Fitting a nanobody to a GatB/YqeY domain protein

The surface this nanobody covers is mostly helical and rich in charge. Glutamates and an aspartate lie among arginines, next to a more hydrophobic stretch of phenylalanine, leucine, valine and proline. It belongs to a GatB/YqeY domain-containing protein from Verrucomicrobiota.

Target sequence: MSLFLRINEELKESMRKRDATRTSALRMLKSAIQYAGLEKKRTGDPTDPEVVAVIAKEIRKREDSIERYRSGQREDLVRHEEDEIEVLREFLPVPLTPEELEVLVREAIRETGATGKSQLGAVMKAALQRAEGRADGKQIREIAERLLGSQGS

Starting nanobody: EVQLVESGGGLVKPGGSLRLSCAASGFTFRLYGTAWFRQAPGKEREFVSKIHISGRTDYADSVKGRFTISRDNAKNSLYLQMNSLRAEDTAVYYCARRGGLDNPGLTIWGQGTLVTVSS

Folding the sequences together gives this model.
Amino acid sequence: MSLFLRINEELKESMRKRDATRTSALRMLKSAIQYAGLEKKRTGDPTDPEVVAVIAKEIRKREDSIERYRSGQREDLVRHEEDEIEVLREFLPVPLTPEELEVLVREAIRETGATGKSQLGAVMKAALQRAEGRADGKQIREIAERLLGSQGS
Amino acid sequence: EVQLVESGGGLVKPGGSLRLSCAASGFTFRLYGTAWFRQAPGKEREFVSKIHISGRTDYADSVKGRFTISRDNAKNSLYLQMNSLRAEDTAVYYCARRGGLDNPGLTIWGQGTLVTVSS
């Protein structure tokens, strides 16, 4: 069964069980998949890689929102976003271990030629691409900041 | 590789207590919700309790007020404190996590730990 079909089945089940958080997350995900298909003029069901890319993007959006909500001390909204991320991760690959993630971030630093924190944005972009949804941006940022700081020593 | 390893099961008298542990490895534990399920002999596996990424907890009605789920993200561990145990709590208890590309929308299970409540 494809990821797209699995997501549709899980949406139907969540609605039947009246699971509001899960239903909201899966409806948003289905809409995001459909929108991506319209932009690419896709005529059939999305492929699994296309679905994974959309899920990863939706997780990143929520991670950004969490940072803003925490700055505003809105922990109720942080909790909501975290719950939606939890649902989305059910459809992604098993996340990288901390050791694998550190290797991945070192490779991203090498790819970009970064030597300090002023290049953090470029490292983040390369690392997120390499992670392919197997790590969140917060984990990557923490490791990248540490490694770019120690390089500057 | 994702692994979930339960421990702490055993024989206990009705009204007694046990604490189950689940050691997680092969994934970033704090990024997932985790849960306890149980399976009594001859029955289907059933939900017991879940702790969400946010820390919010859910319980099956049959265990509310008696069982407490908790976790330690620094130790990659999930726990279930079981108090006021009853004979009907006798089951194999499983630690669980949902998802991953290998099992999208499906559950990853531990091996289970046996809890027997008997006088």

Every structure and binding outcome here is computed, and none comes from an assay. Residues are numbered sequentially along each chain, not by an antibody scheme. Each mutant is made from the running best, initially the starting nanobody, and its swaps fall in the binding loops CDR1, CDR2 and CDR3.

The binder's Leu31, in CDR1, rests against target Arg89, and its Leu106, in CDR3, against target Arg6. Would the L31Y+L106G mutant be expected to bind less well than the running best? No, comparable binding is predicted, and the starting design stays. Tyr31 lies against target Pro95, and Gly106 only grazes the surface, while binder Asn103 and the Pro104 backbone gain hydrogen bonds to target Arg6. Gains and losses may cancel.

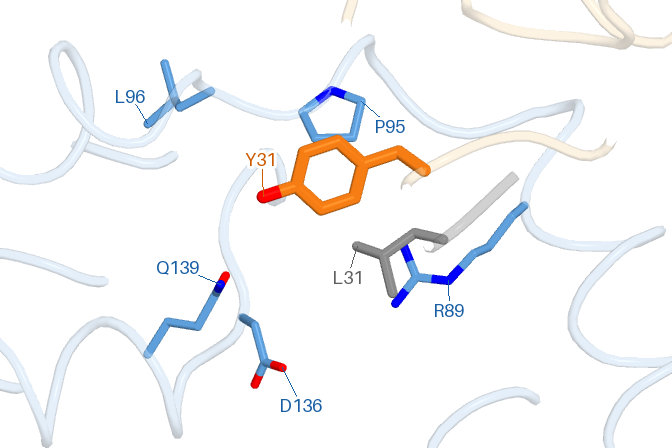
L31Y near target Arg89 and Pro95, with the old side chain gray, the new one orange and target residues blue. Only one of the repeated predictions is pictured each time, with dashes for its possible hydrogen bonds; only those that persist from model to model count as bonds in the text.

In CDR2, Ser54 touches target Arg79 and hydrogen-bonds to Asp83. Binder Arg98 forms salt bridges with target Glu10 and Glu90, despite Arg22 nearby. Would you expect S54K+R98D to loosen the binder's hold? Yes, the predicted hold loosens. No reliable pose emerges, but an aspartate facing glutamates would plausibly turn attraction into repulsion.

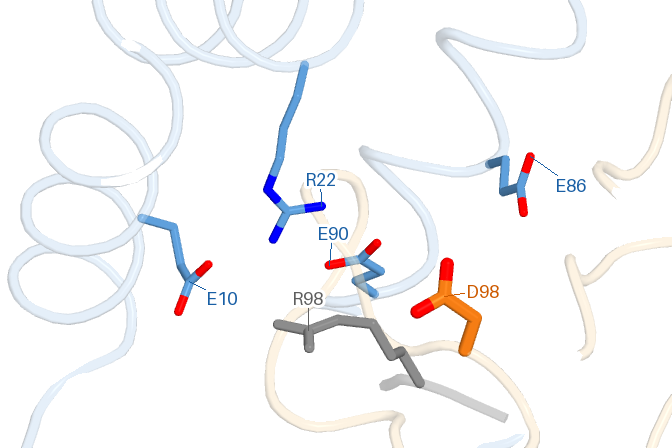
R98D laid onto the earlier pose, with target Glu10, Arg22, Glu86 and Glu90.

Along CDR3 from the salt-bridging Arg98, Leu101 sits against target Pro93. Would trading the running best for R98Y+L101Y improve our hit? No, a large setback is predicted, with no dependable placement. Tyrosine cannot replace arginine's charge, though extra bulk at 101 could also contribute.

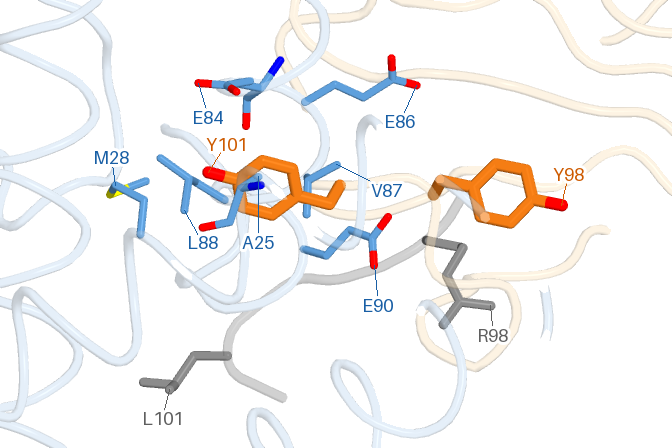
L101Y and R98Y laid onto the earlier pose, near target Met28, Glu86 and Glu90.

Binder Ile53 touches target Glu86 and hydrogen-bonds to it through the backbone, while binder Pro104 lies against target Leu3 and Phe91. Is it fair to say that I53L+P104I outperforms the running best? No, it is predicted to underperform, and its pose is uncertain. Both swaps stay hydrophobic, so altered shape is a possible cause.

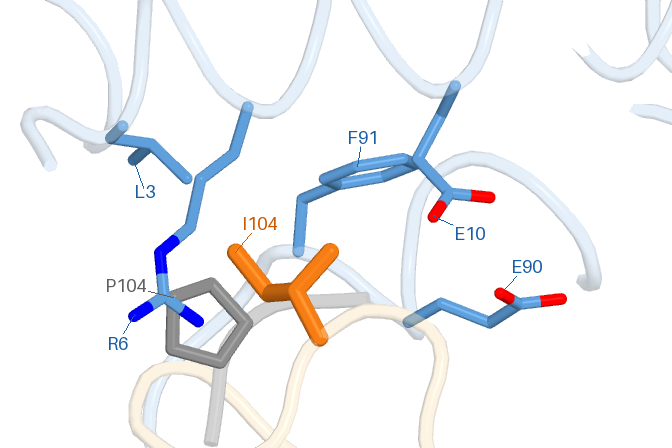
P104I with target Leu3, Arg6 and Phe91.

Binder Leu31 covers target Arg89, and binder Ser54 bonds to target Asp83. Is L31G+S54D a poorer binder than the running best? Yes, a far poorer one by prediction, without a clear binding position. Glycine removes a packing side chain and aspartate brings negative charge toward target Glu82 and Asp83, so either could hurt.

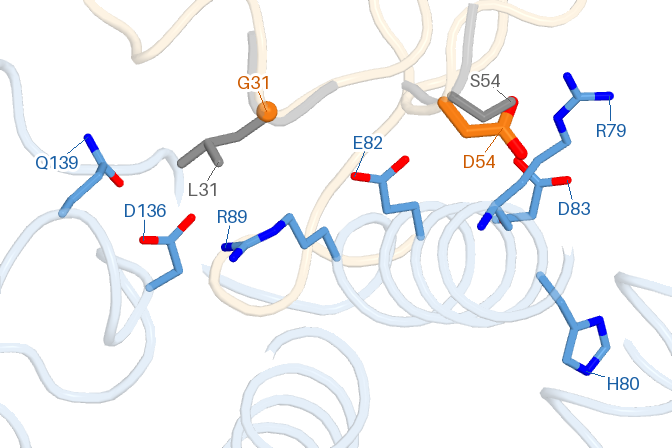
L31G and S54D laid onto the earlier pose, near target Glu82, Asp83 and Arg89.

The binder's Leu31, Ile53, Arg98 and Pro104 meet target Arg89, Glu86, Glu90 and Phe91, respectively. Would L31Y+I53Y+R98G+P104E bind more weakly than the running best, or more strongly? Much more weakly, the prediction says. With every loop altered and no trustworthy pose, the loss of arginine's salt bridges is only one suspect.

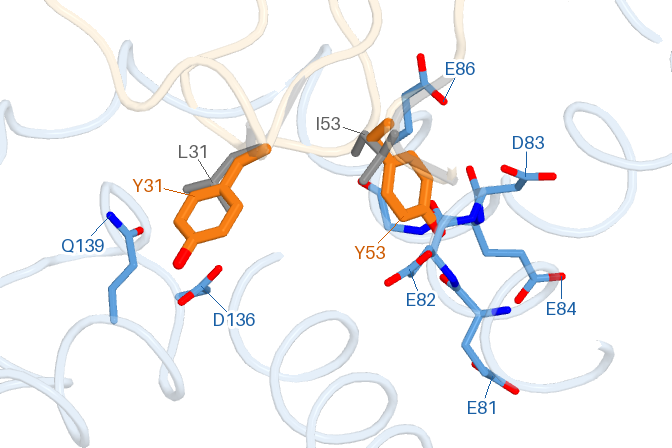
L31Y and I53Y laid onto the earlier pose, near target Glu82, Glu86 and Asp136.

Binder Phe27 just brushes target Val94, and binder Leu106 leans on target Arg6. Would F27R+L106F be expected to bind less well than the running best? Yes, weaker binding is predicted. The pose is unresolved, but arginine may be a poor neighbor for the hydrophobic stretch around target Val94.

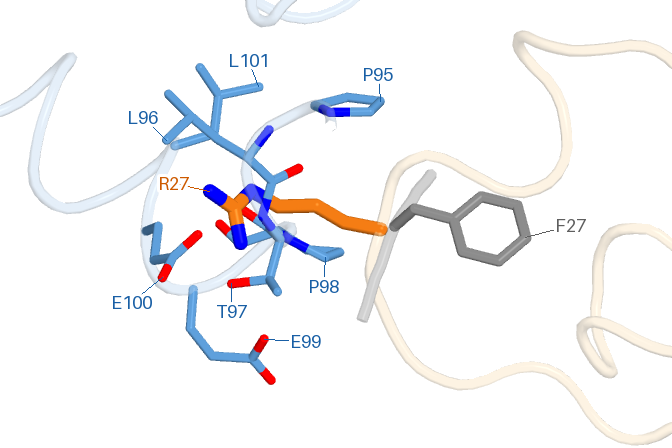
F27R laid onto the earlier pose, beside target Pro95, Leu96 and Thr97.

Thr34, in CDR1, has no lasting contact with the target, whereas binder Leu106 touches target Arg6. Would you expect T34I+L106G to loosen the hold? No, the predicted hold tightens, and this mutant becomes the running best. Ile34 makes no steady contact either, and Gly106 only skims target Arg6, so the contacts don't explain the gain. Since L106G brought no net benefit alongside L31Y, Ile34 may be helping from within the nanobody, but neither swap is tested alone.

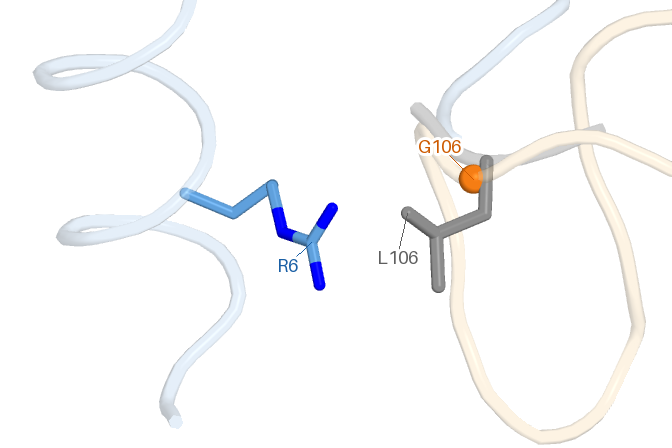
L106G beside target Arg6.

In this design, Leu31 both touches target Arg89 and bonds to it through the backbone, while binder Ser54 still meets target Arg79 and Asp83. Would moving to L31Q+S54H improve our hit? No, the computed result is a large setback, with no settled pose. Histidine may be too big for serine's site, and glutamine may pack less well than leucine.

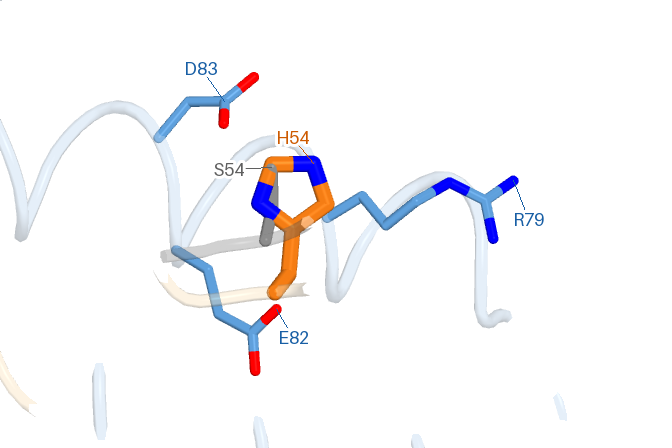
S54H with target Arg79, Glu82 and Asp83.

Binder Pro104 now rests on target Leu3, and binder Gly106 hardly reaches target Arg6. Can we say that P104Y+G106W outperforms the running best? Yes, it is predicted to, and both swaps are carried forward. In a shifted pose, Tyr104 nestles against target Arg6, Glu10, Glu90 and Phe91, hydrogen-bonding to Glu10, Arg22 and Glu90. Trp106 finds no steady partner.

Elsewhere, binder Thr28 gains a hydrogen bond to target Gln139, and binder Leu101 a backbone bond to target Leu92. CDR1 gives up its packing on target Arg89, and binder Arg98 its bridge to target Glu10. A ring tipped with a hydroxyl seems suited to this mixed patch, although the swaps cannot be credited separately.

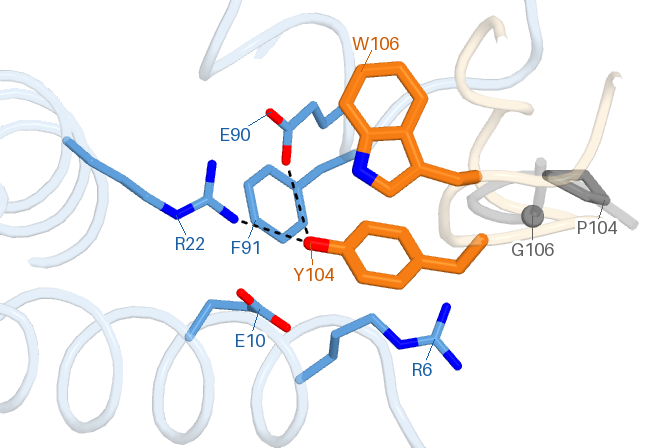
P104Y and G106W, with the old binder laid onto the new pose, near target Arg6, Glu10, Arg22, Glu90 and Phe91.

The binder's Arg56 and Arg98 form salt bridges with target Asp83 and Glu90, respectively. Is R56L+R98N a poorer binder than the running best? Yes, it is predicted to be much poorer. It cannot be placed reliably, probably because both swaps remove positive charge from an acidic face.

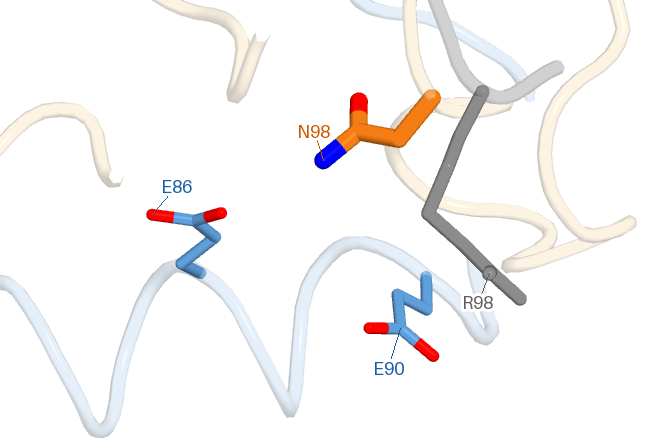
R98N laid onto the earlier pose, with target Glu86 and Glu90.

Binder Tyr32 lies on target Pro95, and binder Arg56 pairs with target Asp83. In CDR3, Leu101 holds target Leu92, and Tyr104 bonds around target Glu90. Would Y32K+R56Y+L101I+Y104K bind more weakly or more strongly? Far weaker binding is predicted, and no convincing pose appears. The added lysines presumably cannot make up for a lost salt bridge and altered packing.

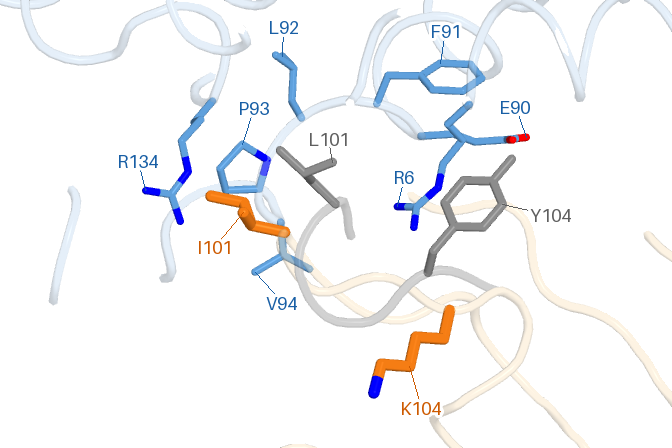
L101I and Y104K laid onto the earlier pose, near target Glu90, Phe91 and Leu92.

The backbones of binder Leu31, Ile53 and Leu101 bond to target Arg89, Glu86 and Leu92, while binder Tyr104 bonds to target Glu10, Arg22 and Glu90. Would L31T+I53L+L101I+Y104P be expected to bind less well than the running best? Yes, much weaker binding is predicted, with an uncertain pose. Changed side-chain branching might disturb those backbone bonds, but no single swap can be blamed.

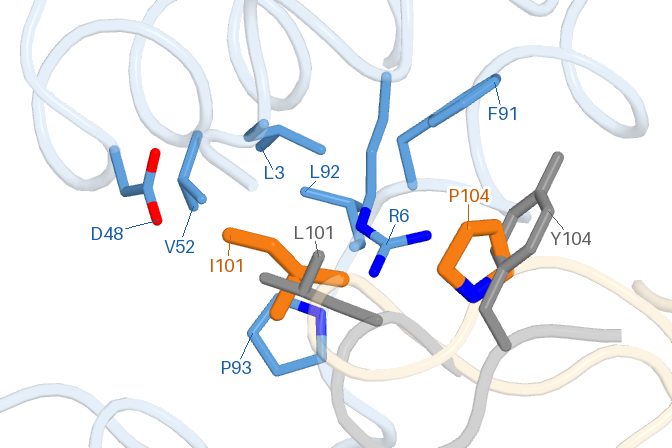
L101I and Y104P near target Leu3, Phe91, Leu92 and Pro93.

Binder Lys50 pairs with target Glu86, and binder Arg98 and Tyr104 both engage target Glu90. Gly100, in CDR3, grazes target Glu90, Leu92 and Val94. Would you expect K50S+R98Y+G100Y+Y104R to loosen the hold? Yes, the modelled hold loosens greatly, leaving no clear pose. Lost salt bridges are a likely cause, perhaps compounded by crowding at 100.

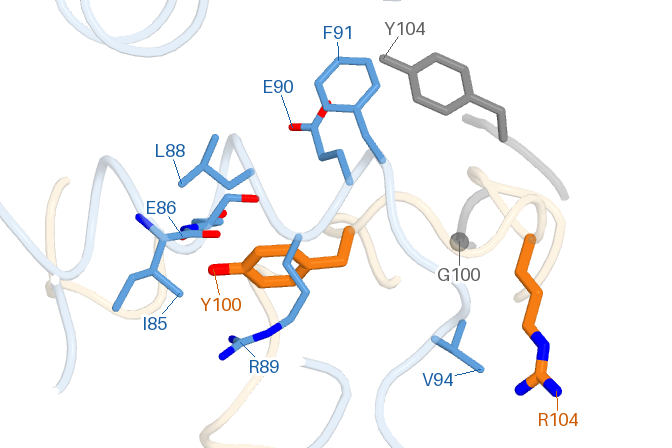
Y104R and G100Y laid onto the earlier pose, near target Glu86, Arg89 and Glu90.

Binder Thr28 bonds to target Gln139, and binder Leu101 touches target Leu3, Leu92 and Pro93. Would adopting T28D+L101P improve our hit? No, a large setback is predicted. Asp28 has no steady contact, and Pro101 still touches target Leu92 and Pro93 but loses Leu3 and the backbone bond to Leu92, perhaps because proline has no amide hydrogen to donate. Binder Tyr104 also loses its bonds to target Glu10 and Arg22. Renewed CDR1 packing on target Arg89 apparently cannot compensate.

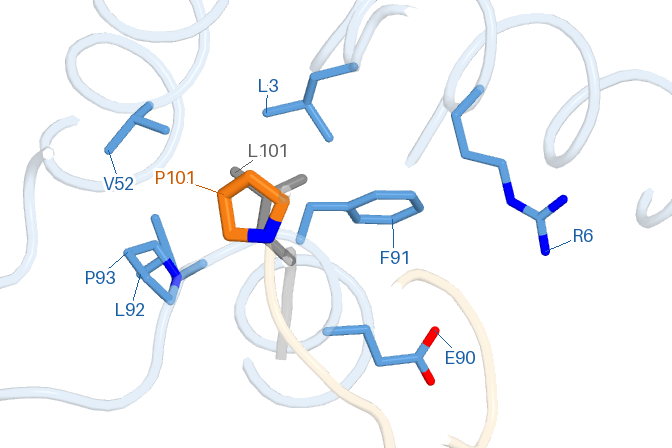
L101P with target Leu3, Leu92 and Pro93.

The binder's Arg30 pairs with target Asp136, its Tyr32 rests on target Pro95, and its Lys50 and His52 both grip target Glu86. Is it fair to say that R30Y+Y32L+K50N+H52Y outperforms the running best? No, it is predicted to fall far short. No reliable pose is found, plausibly because those acidic residues lose their partners.

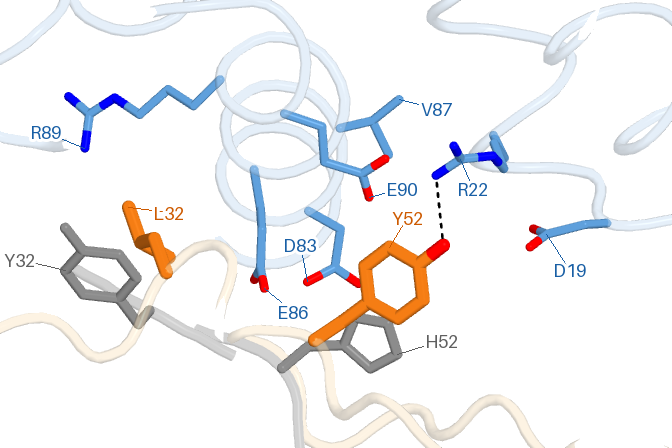
H52Y and Y32L near target Asp83, Glu86 and Arg89.

Binder Ile53 sits against target Glu86, while binder Gly100 lightly touches the surface around target Leu92. Is I53H+G100R a poorer binder than the running best? Yes, far poorer in the prediction, with its placement unresolved. Arginine may not fit where glycine does, and histidine may unsettle CDR2.

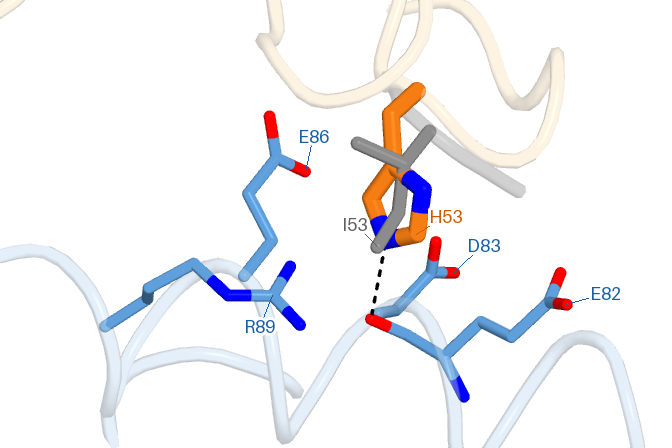
I53H with target Glu82, Asp83, Glu86 and Arg89.

Binder Tyr32 lies on target Pro95. In CDR3, Arg97 scarcely reaches target Val94, Tyr104 bonds around target Glu90, and Thr107 has no steady contact. Would Y32I+R97F+Y104P+T107Y bind more weakly or more strongly? Much more strongly, by prediction, and it becomes the running best. The pose shifts, with Ile32 keeping the contact to target Pro95 and Phe97 settling on target Val94. Binder Val2 and Phe27 also close in on that valine, and Phe27 reaches the proline too.

Pro104 and Tyr107 make no lasting contact, and the hydrogen bonds to target Gln139 and Leu92 disappear. Better burial of the hydrophobic loop may outweigh these losses and that of Tyr104, though no swap is isolated. Y104P also appears in a much poorer mutant, so it cannot be judged apart from its companions.

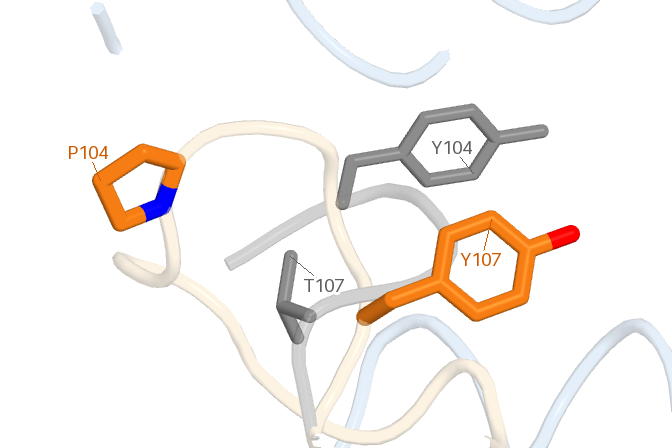
Y104P and T107Y, with the old binder laid onto the new pose and no target residue close enough to draw.

This mutant is the overall best, predicted to bind far better than the start and with a confidently modelled interface. It carries Y32I+T34I+R97F+L106W+T107Y, with position 104 back at its original proline.

Final sequence: EVQLVESGGGLVKPGGSLRLSCAASGFTFRLIGIAWFRQAPGKEREFVSKIHISGRTDYADSVKGRFTISRDNAKNSLYLQMNSLRAEDTAVYYCAFRGGLDNPGWYIWGQGTLVTVSS

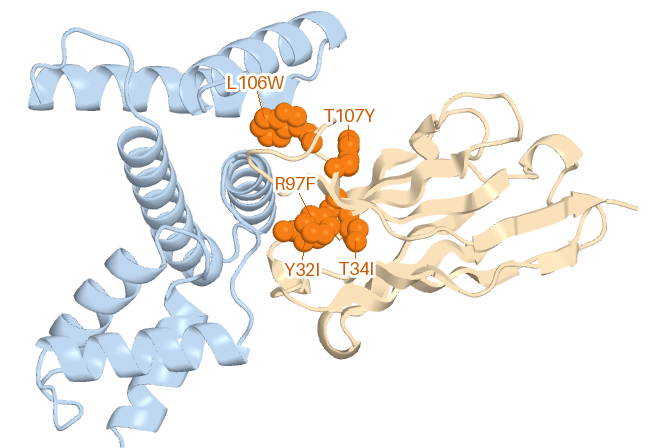
The final complex, with the target pale blue, the binder pale orange and side chains that differ from the start as orange spheres.

What does this target want from a binder? The predictions favor positive and polar partners for its acidic residues. Binder Lys50, His52 and the Ile53 backbone converge on target Glu86, while the binder's small Ser54 and charged Arg56 hold target Asp83. Binder Arg98 bridges target Glu10 and Glu90, and binder Arg30 pairs with target Asp136.

They also favor hydrophobic cover beside those charges. The binder's Val2, Phe27, Leu31, Ile32 and Phe97 gather around target Val94 and Pro95, with binder Thr28 bonding to the adjoining backbone. Binder Leu101 and Trp106 cover target Phe91 and reach Leu3 and Arg6, respectively. Binder position 104 can take tyrosine or proline, depending on its surroundings.

The predictions argue against removing the binder's Lys50, Arg56 or Arg98, replacing Ile53 or Leu101, or enlarging Ser54 or Gly100. Every mutant that does so fares worse, though always in company with other swaps. The favored design keeps its salt bridges and adds nonpolar packing next to them.